Designing a minibinder against the coenzyme Q-binding protein COQ10 START domain-containing protein from Actinomycetes

Target sequence: MRVNDYHFRDTWLLSAPVRTVFDAVTDVAGYPLWWPDVREVTRLDDDTAQLVCRAALPYVLVIRMRRAEQDPDRGRLRVHLTGDLEGSLAAVVLGRPGGTRLEITQRVLATKPLLRTLSPLARPVFRANHALMMRRGRRGLQHHLSAAGAR

Starting binder, the initial template: HHHHHFSSRSLLSEARELRRELSRASGFDGDRAEQFFAIINLLQGYLEEDSDDDEFDEDELEEFAEVIEAVEAAAQ

Here is the predicted structure of the unmutated complex.
């Protein structure tokens, strides 16, 4: 059993339409505009971007996201993660009354040496940082897409 | 799990108490103790900030409680 192996499932309920949410989620270069924890995004090639993320209980993650599936008609996205996190992230964007439900699942290994050696704190701190990052992402995207609709 | 008062307010009270204990410990030296203090201090700040607009849900609070418990155990 690997202590640095994490599984996450998150649900974001958003008021914006399905296609608007899907387009925002797949526009990785736009993440820093609404996701406070995503400091910077650099495009490496047509399918790959590098993200520098700052966790709330502070450490920095440098992650590369490589597109594996992007199906706008079915609202599906899957990416491979390498770098400070290694594994995959999948998203499904579904319609609901009043907007959109975004389901996000992640299976990742945290490869950063500090996170691997901070036992017994490493796991609770990483999980808490994940919760904070996803909360701030959900709130940021909701506000970002609401402001765009109002203008 | 028998935390009947599992709320931002109750976790904030726990974080404040642990922060005080960490600053009073005579062995509160070195980089590790400073890291514990910094983590609890930041968590306290997030708990204070959240109560106004969008409350943490129970899953989020459980994750914060695990941090507090882990720091408390490691500081012994």
């Amino acid at each position: 059993m690997r202590v640095n192996d994490y599984h996450f499932r998150d649900t974001w309920l958003l008021s914006a339409p399905v296609r608007t949410v899907f387009d925002a989620v797949t526009d990785v270069a736009g993440y820093p505009l609404w996701w406070p924890d995503v400091r910077e995004v650099t495009r490496l090639d047509d399918d790959t971007a590098q993200l520098v993320c700052r966790a709330a209980l502070p450490y920095v993650l440098v992650i590369r996201m490589r597109r594996a599936e992007q199906d706008p008609d079915r609202g599906r996205l899957r990416v491979h993660l390498t770098g400070d996190l290694e594994g995959s992230l999948a998203a499904v964007v579904l319609g609901r009354p009043g907007g959109t439900r975004l389901e996000i699942t992640q299976r990742v290994l945290a490869t950063k040496p500090l996170l691997r050696t901070l036992s017994p704190l490493a796991r609770p701190v990483f999980r808490a940082n994940h919760a904070l990052m996803m909360r701030r992402g959900r709130r940021g995207l909701q506000h970002h897409l609401s402001a765009a609709g109002a203008r | 799990h028998h935390h009947h008062h599992f709320s931002s307010r109750s976790l904030l009270s726990e974080a404040r108490e642990l922060r005080r204990e960490l600053s009073r410990a005579s062995g509160f030296d070195g980089d590790r103790a400073e890291q514990f203090f910094a983590i609890i201090n930041l968590l306290q700040g997030y708990l204070e900030e959240d109560s106004d607009d969008d409350e943490f849900d129970e899953d989020e609070l459980e994750e914060f409680a695990e941090v507090i418990e882990a720091v408390e155990a490691a500081a012994q």

All structures and binding outcomes here are computed predictions, not measurements.

1. Would the binder be expected to bind better or worse after Gln35Glu, Leu42Phe and Phe56Leu? Result: Worse, so the template stays. In binder helix 2, Glu35 hydrogen-bonds to the target's Arg116–Leu118 loop, which Gln35 only grazes. The binder shifts, and position 42 moves from target Leu57 and Pro58 to Ala56, Ala128, Asn129 and Leu132. Binder loop residue 56 still rests against target Arg135, but binder Phe36 and Val71 leave target Leu121. These contacts do not single out a cause.

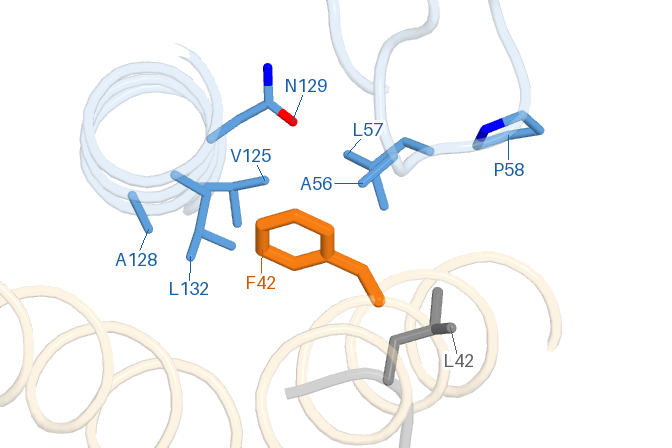
Leu42Phe, with the old side chain gray, the new one orange and target residues, including Leu57, Ala128 and Leu132, blue. The close-ups each come from a single predicted structure, whose polar contacts are dashed; the text counts only contacts that most of the models share.

2. Is the combination of Leu42Phe, Tyr46Asp and Glu60Trp predicted to enhance affinity, reduce it or leave it unchanged? Result: To reduce it greatly, with no reliable bound structure. In the template, Tyr46 of helix 2 lies against target Ala56, Leu57 and Leu132 and hydrogen-bonds to Ala56 and Arg136, while Glu60 of binder helix 3 forms a salt bridge with target Arg135. Aspartate probably suits that largely nonpolar patch poorly, and tryptophan cannot replace the salt bridge.

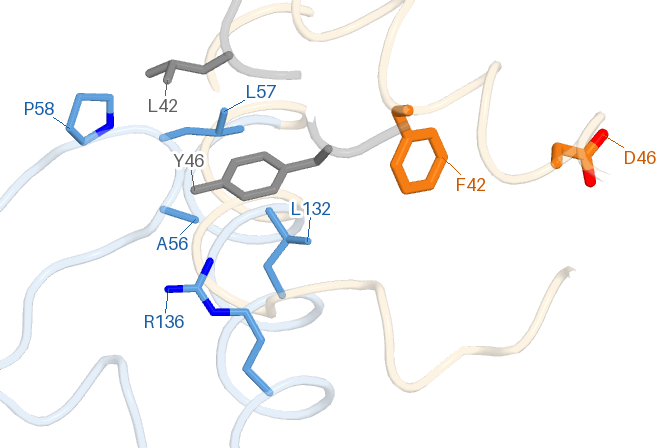
Tyr46Asp and Leu42Phe, laid onto the template's pose, with target Ala56, Leu57, Pro58, Leu132 and Arg136.

3. Do Glu55Asp and Glu60Leu compromise predicted binding? Result: Yes, severely. Binder loop residue 55 keeps its backbone hydrogen bond to target Arg135, but Leu60 trades the salt bridge with that arginine for contact with target Ala131. Binder Asp54 also loses its links to target Arg135, Arg138 and Arg139. New salt bridges from binder Asp53 apparently cannot make up for the disrupted charge network.

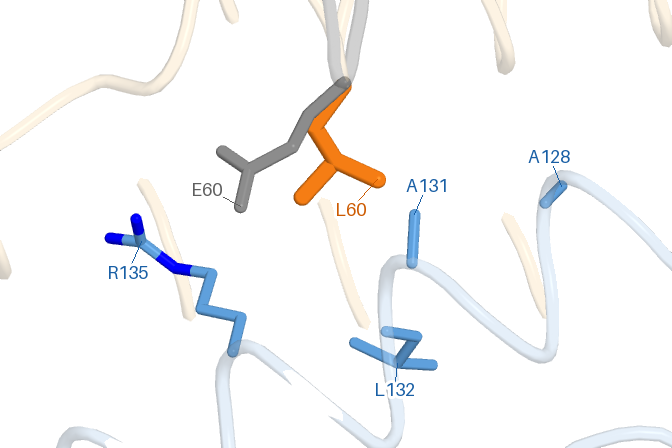
Glu60Leu with target Ala128, Ala131, Leu132 and Arg135.

4. Would modelled binding be better or worse after Asp54Phe, Val67Ala and Val71Ala? Result: Much worse, and the candidate cannot be placed with confidence. Phenylalanine removes the loop charge that pairs with target Arg138 and Arg139. In helix 3, the alanines shorten side chains that cover target Pro124 and Val125 (from position 67) and Leu121 (from position 71). Either kind of loss could be responsible.

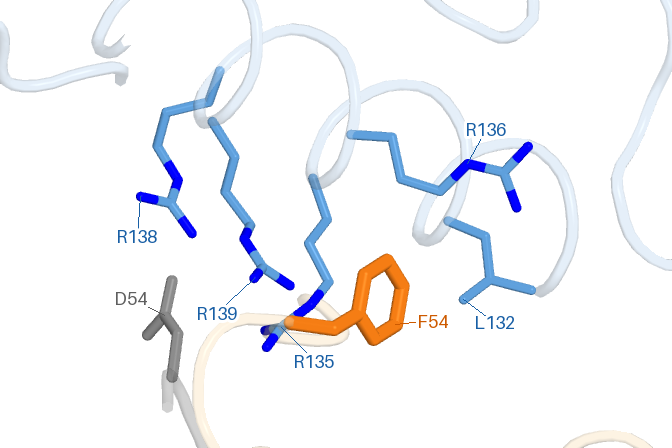
Asp54Phe, laid onto the template's pose, with target Arg135, Arg138 and Arg139.

5. How should Asp50His, Glu60Ala and Ala74Asp together be classed: affinity-enhancing, affinity-reducing or affinity-neutral? Result: Strongly affinity-reducing in the prediction, which gives no dependable pose. Binder Asp50 and Glu60 both pair with target Arg135 in the template, so removing both acids plausibly matters. Position 74 in helix 3 only brushes target Pro120, and its part is unclear.

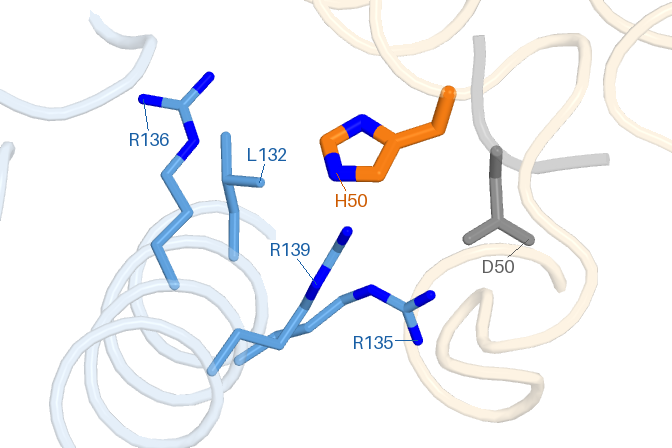
Asp50His with target Leu132, Arg135, Arg136 and Arg139.

6. Is binding expected to suffer from Gln35Glu, Glu63Leu and Phe64Leu? Result: No, predicted binding is far stronger, and this candidate becomes the template. Where Gln35 hardly reaches target Leu118, Glu35 nestles against Leu115–Leu118, hydrogen-bonding to the backbone of Arg116, Thr117 and Leu118 and to the Thr117 side chain. A carboxylate is well suited to accepting bonds from a loop's amide groups. In helix 3, Leu63 gives up a salt bridge to target Arg127 but lies against it and Ala128, while Leu64 loses most of phenylalanine's contact with target Ala128 and Leu132. The binder shifts, bringing its Arg32 onto the target loop and its Leu42 among target Ala56, Ala128, Asn129 and Leu132. Glu35 makes the same bonds in candidate 1, so the credit belongs to the combination.

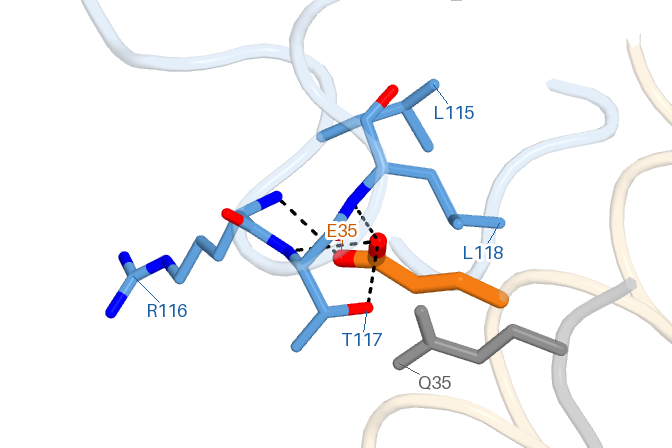
Gln35Glu with target Leu115, Arg116, Thr117 and Leu118.

7. Would the binder be predicted to bind better or worse after Arg32Asn and Leu42Ile? Result: Far worse. Arg32, in helix 2, lies along target Thr117 and Leu118 and hydrogen-bonds to the Thr117 backbone, whereas the shorter asparagine makes no lasting contact. Ile42 sits at target Leu57 and Pro58, away from leucine's site by Ala128 and Leu132. Lost reach at 32 and branching near the backbone at 42 may both contribute.

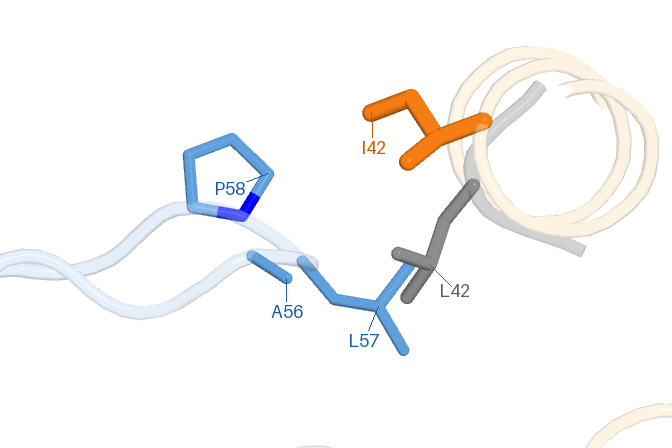
Leu42Ile, with the template laid onto the candidate's pose, beside target Ala56, Leu57 and Pro58.

8. Are Leu42Trp, Glu49Arg and Asp50Arg together affinity-enhancing, affinity-reducing or affinity-neutral? Result: Computed affinity falls sharply, and no credible complex emerges. Glu49, in helix 2 of the template, pairs with target Arg136 and Arg139, while binder Asp50 now has no stable partner. Arginines here would probably be repelled by that positive surface, and tryptophan may be too bulky for the site Leu42 fills.

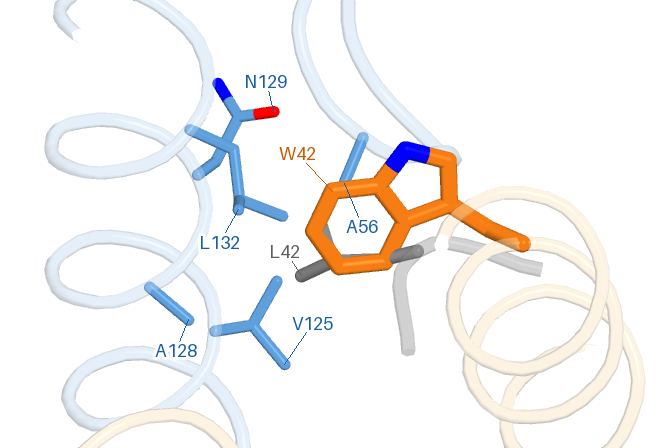
Leu42Trp with target Ala56, Val125, Ala128, Asn129 and Leu132.

9. Do Asp54Lys, Glu55Phe and Val67Ala compromise modelled binding? Result: Yes, badly, leaving the binder's placement uncertain. Lysine reverses the charge of a residue that pairs with target Arg135, Arg138 and Arg139, a likely source of repulsion. The other mutations may add to the loss, since binder Val67 rests on target Pro124 and binder Glu55 lightly touches target Arg135.

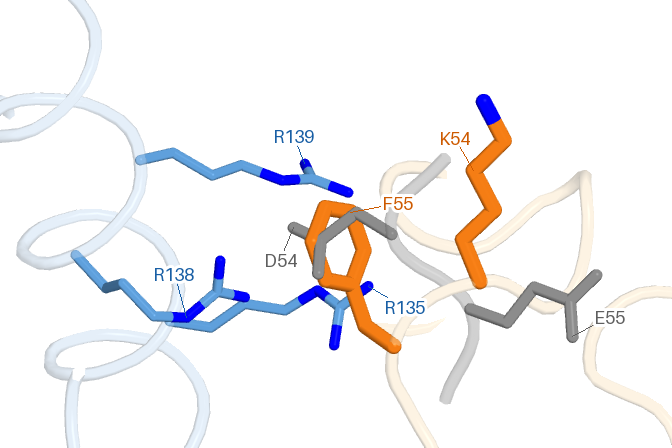
Asp54Lys and Glu55Phe, laid onto the template's pose, with target Arg135, Arg138 and Arg139.

10. Should binding be better or worse after Leu42Met and Tyr46Phe? Result: Worse, the prediction says. Met42 occupies roughly leucine's site, gaining target Leu57 and losing Leu132. Phe46 keeps tyrosine's contacts with target Ala131 and Leu132 and adds Arg135, while binder Ala70 leaves target Leu121. These modest changes do not clearly explain the decline.

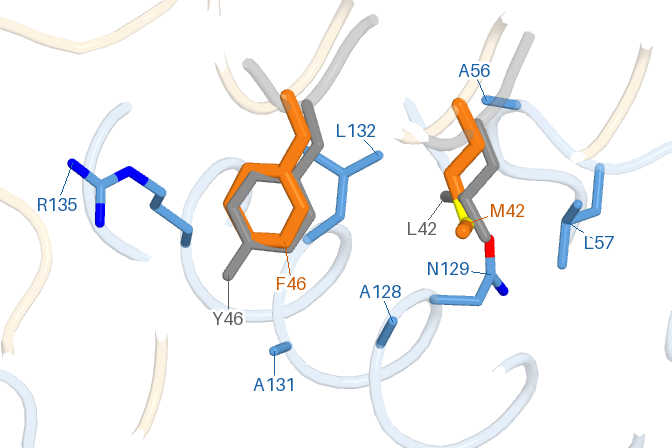
Leu42Met and Tyr46Phe with target Ala56, Leu57, Ala131, Leu132 and Arg135.

11. Which describes the predicted effect of Leu42Met, Glu55Asp and Glu66Phe on affinity: enhancing, reducing or neutral? Result: About neutral, and the template is kept. Met42 contacts target Ala56, Leu57 and Ala128. Binder residue 55 still only skims target Arg135, and Phe66 in helix 3 meets target Pro124 as glutamate does. Methionine thus seems tolerable at 42, which casts suspicion on Tyr46Phe in candidate 10 without isolating it.

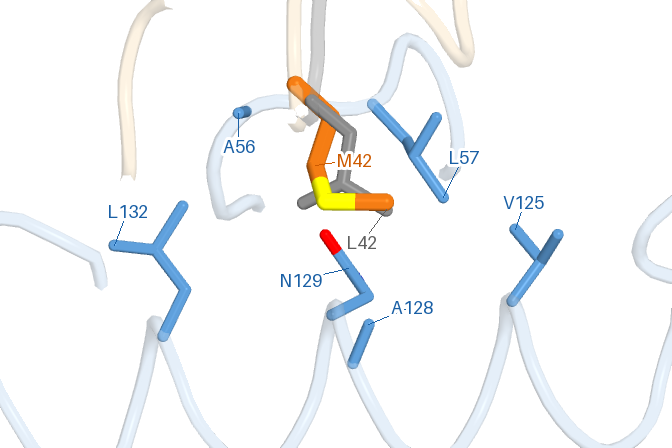
Leu42Met with target Ala56, Leu57, Ala128, Asn129 and Leu132.

12. Would Ala38Val and Asp54Tyr make computed binding better or worse? Result: Much worse, with no trustworthy pose. Tyrosine cannot reproduce the salt bridges from binder Asp54 to target Arg135, Arg138 and Arg139. Ala38, in helix 2, sits against target Leu57, where the larger valine might also cause crowding.

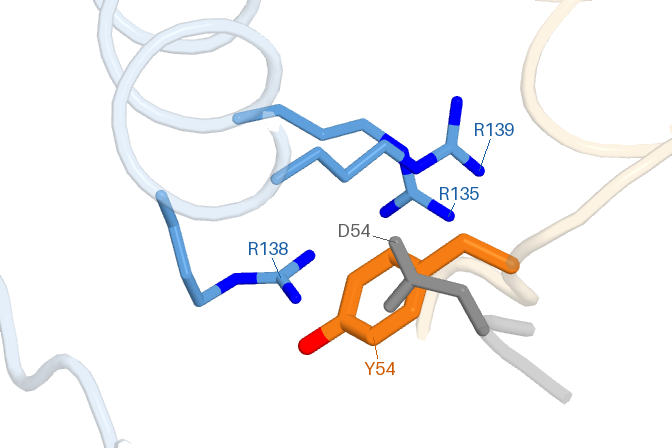
Asp54Tyr, laid onto the template's pose, with target Arg135, Arg138 and Arg139.

13. Do Arg32Trp and Tyr46Lys raise, lower or preserve predicted affinity? Result: They lower it greatly, and the bound arrangement is unresolved. Lysine puts a charge where the tyrosine ring covers target Ala131 and Leu132, close to the target's arginines, which is probably unfavorable. Tryptophan may also disturb the hold of binder position 32 on target Thr117 and Leu118.

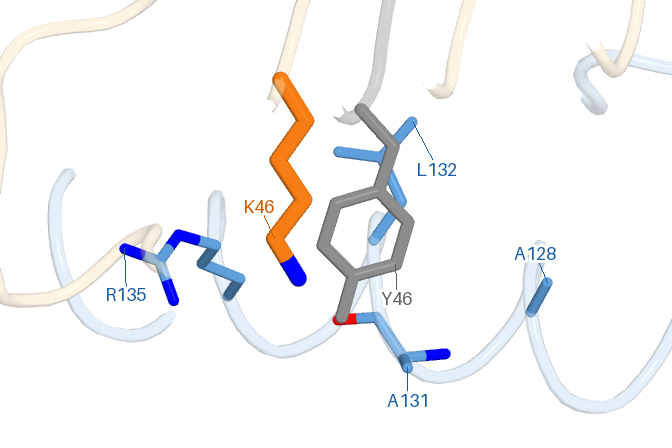
Tyr46Lys, laid onto the template's pose, with target Ala128, Ala131, Leu132 and Arg135.

14. Is binding compromised by Asp54Gln and Leu64Arg? Result: Yes, it is predicted to be far weaker, with no convincing complex. Glutamine can form hydrogen bonds but lacks the charge that suits Asp54 to the target's arginines. Binder Leu64 scarcely meets target Ala128, yet arginine there may bring an unwelcome charge near an already positive helix.

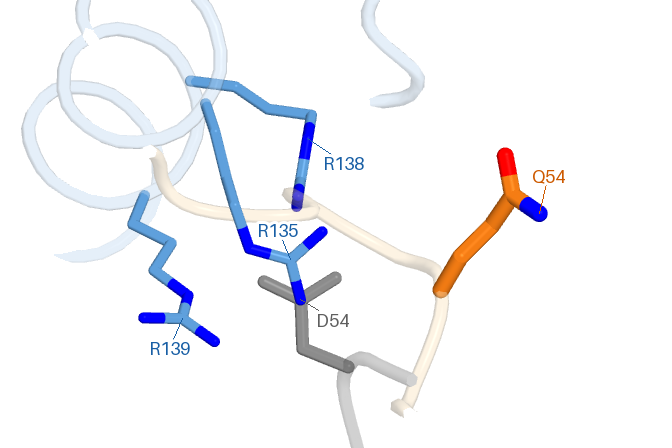
Asp54Gln, laid onto the template's pose, with target Arg135, Arg138 and Arg139.

15. Is better or worse binding expected after Leu42Ala, Glu49Gln and Glu60Phe? Result: Far worse. Ala42 reaches only target Leu57, and Gln49 loses glutamate's salt bridges to target Arg136 and Arg139. Phe60 replaces a salt bridge with packing against target Ala131, Leu132 and Arg135, while binder Arg32 loses its hydrogen bond to target Thr117. The added aromatic surface apparently does not offset these losses.

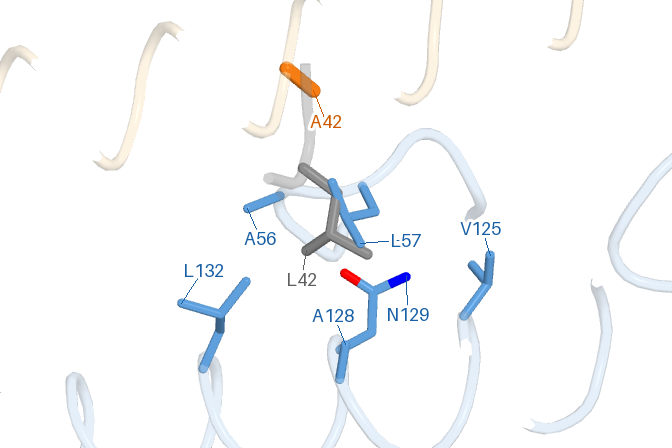
Leu42Ala with target Ala56, Leu57, Ala128, Asn129 and Leu132.

16. Do Arg32Phe, Tyr46Trp and Asp50Gln together count as affinity-enhancing, affinity-reducing or affinity-neutral? Result: Strongly affinity-reducing, as modelled. Phe32 stays against target Thr117 and Leu118 but lacks arginine's hydrogen bond. Trp46 keeps target Ala131 and Leu132, adding Arg135 and a hydrogen bond to the Ala128 backbone, and binder residue 50 remains unengaged. The lost bond or altered charges may matter, but the contacts do not explain so large a drop.

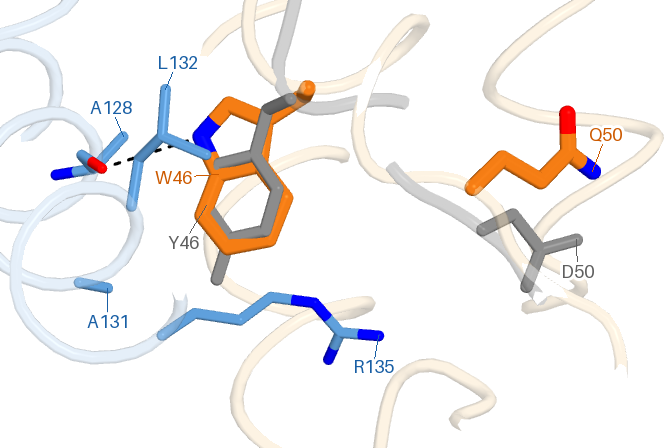
Tyr46Trp and Asp50Gln with target Ala128, Ala131, Leu132 and Arg135.

17. Do Ser13Arg and Phe56Leu compromise predicted binding? Result: They do not; they strengthen it, and this candidate becomes the template. Position 13 in helix 1 has no persistent target contact before or after, and Leu56 leans on target Arg135 as phenylalanine does. Binder Glu49 gains contact with that arginine while losing a backbone hydrogen bond to target Arg139. Binder Glu55 gains one to target Arg135, and binder Ala38 reaches target Pro58. The binder's loop may settle more favorably, but neither mutation is tested alone, and Phe56Leu also appears in the unsuccessful candidate 1.

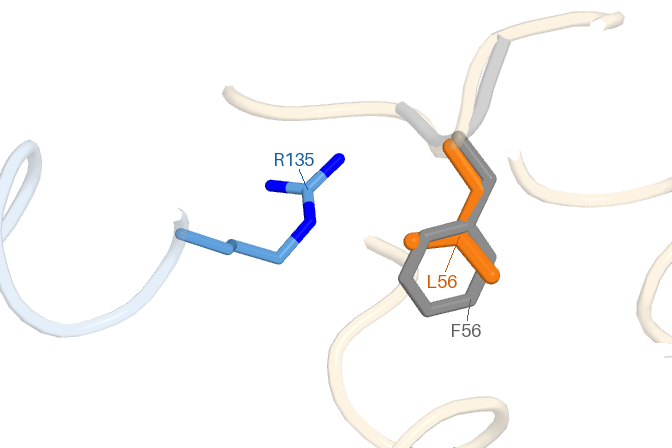
Phe56Leu with target Arg135.

The best design overall is candidate 17, which carries Ser13Arg, Gln35Glu, Phe56Leu, Glu63Leu and Phe64Leu. It is predicted to bind far better than the starting binder, with a confidently modelled interface.

Final sequence: HHHHHFSSRSLLREARELRRELSRASGFDGDRAEEFFAIINLLQGYLEEDSDDDELDEDELELLAEVIEAVEAAAQ

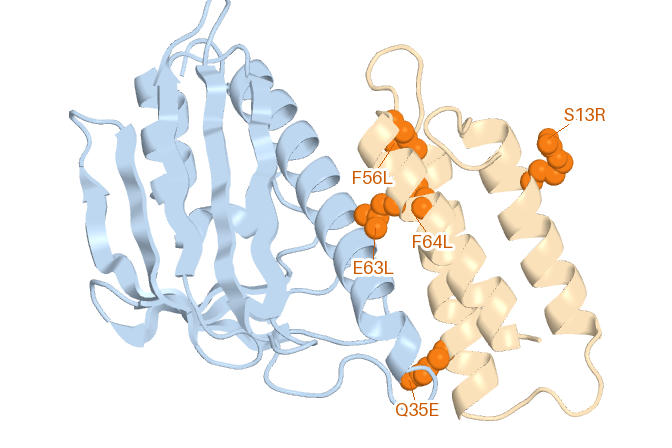
The final complex, with the target pale blue, the binder pale orange and side chains that differ from the start as orange spheres.

The predictions favor a binder with a nonpolar center and polar anchors on either side. On one side, binder Glu35 and Arg32 hydrogen-bond to the target's Arg116–Leu118 loop. On the other, binder Asp54 pairs with target Arg135, Arg138 and Arg139, supported by binder Glu60 and Leu56 at Arg135. Between them, the favored binder residues are a medium-sized hydrophobic side chain at 42 (leucine, or perhaps methionine) near target Ala56 and Ala128, and tyrosine at 46 over target Ala131 and Leu132. Binder Leu63 and Val67 extend the nonpolar face along target Pro124–Ala128.

The predictions disfavor candidates that remove the acids at binder positions 49, 54 or 60, put positive charge opposite the target's arginines, replace binder Arg32 or Tyr46, or make position 42 tiny, beta-branched or aromatic. Because every candidate combines mutations, these preferences for individual positions remain inferences.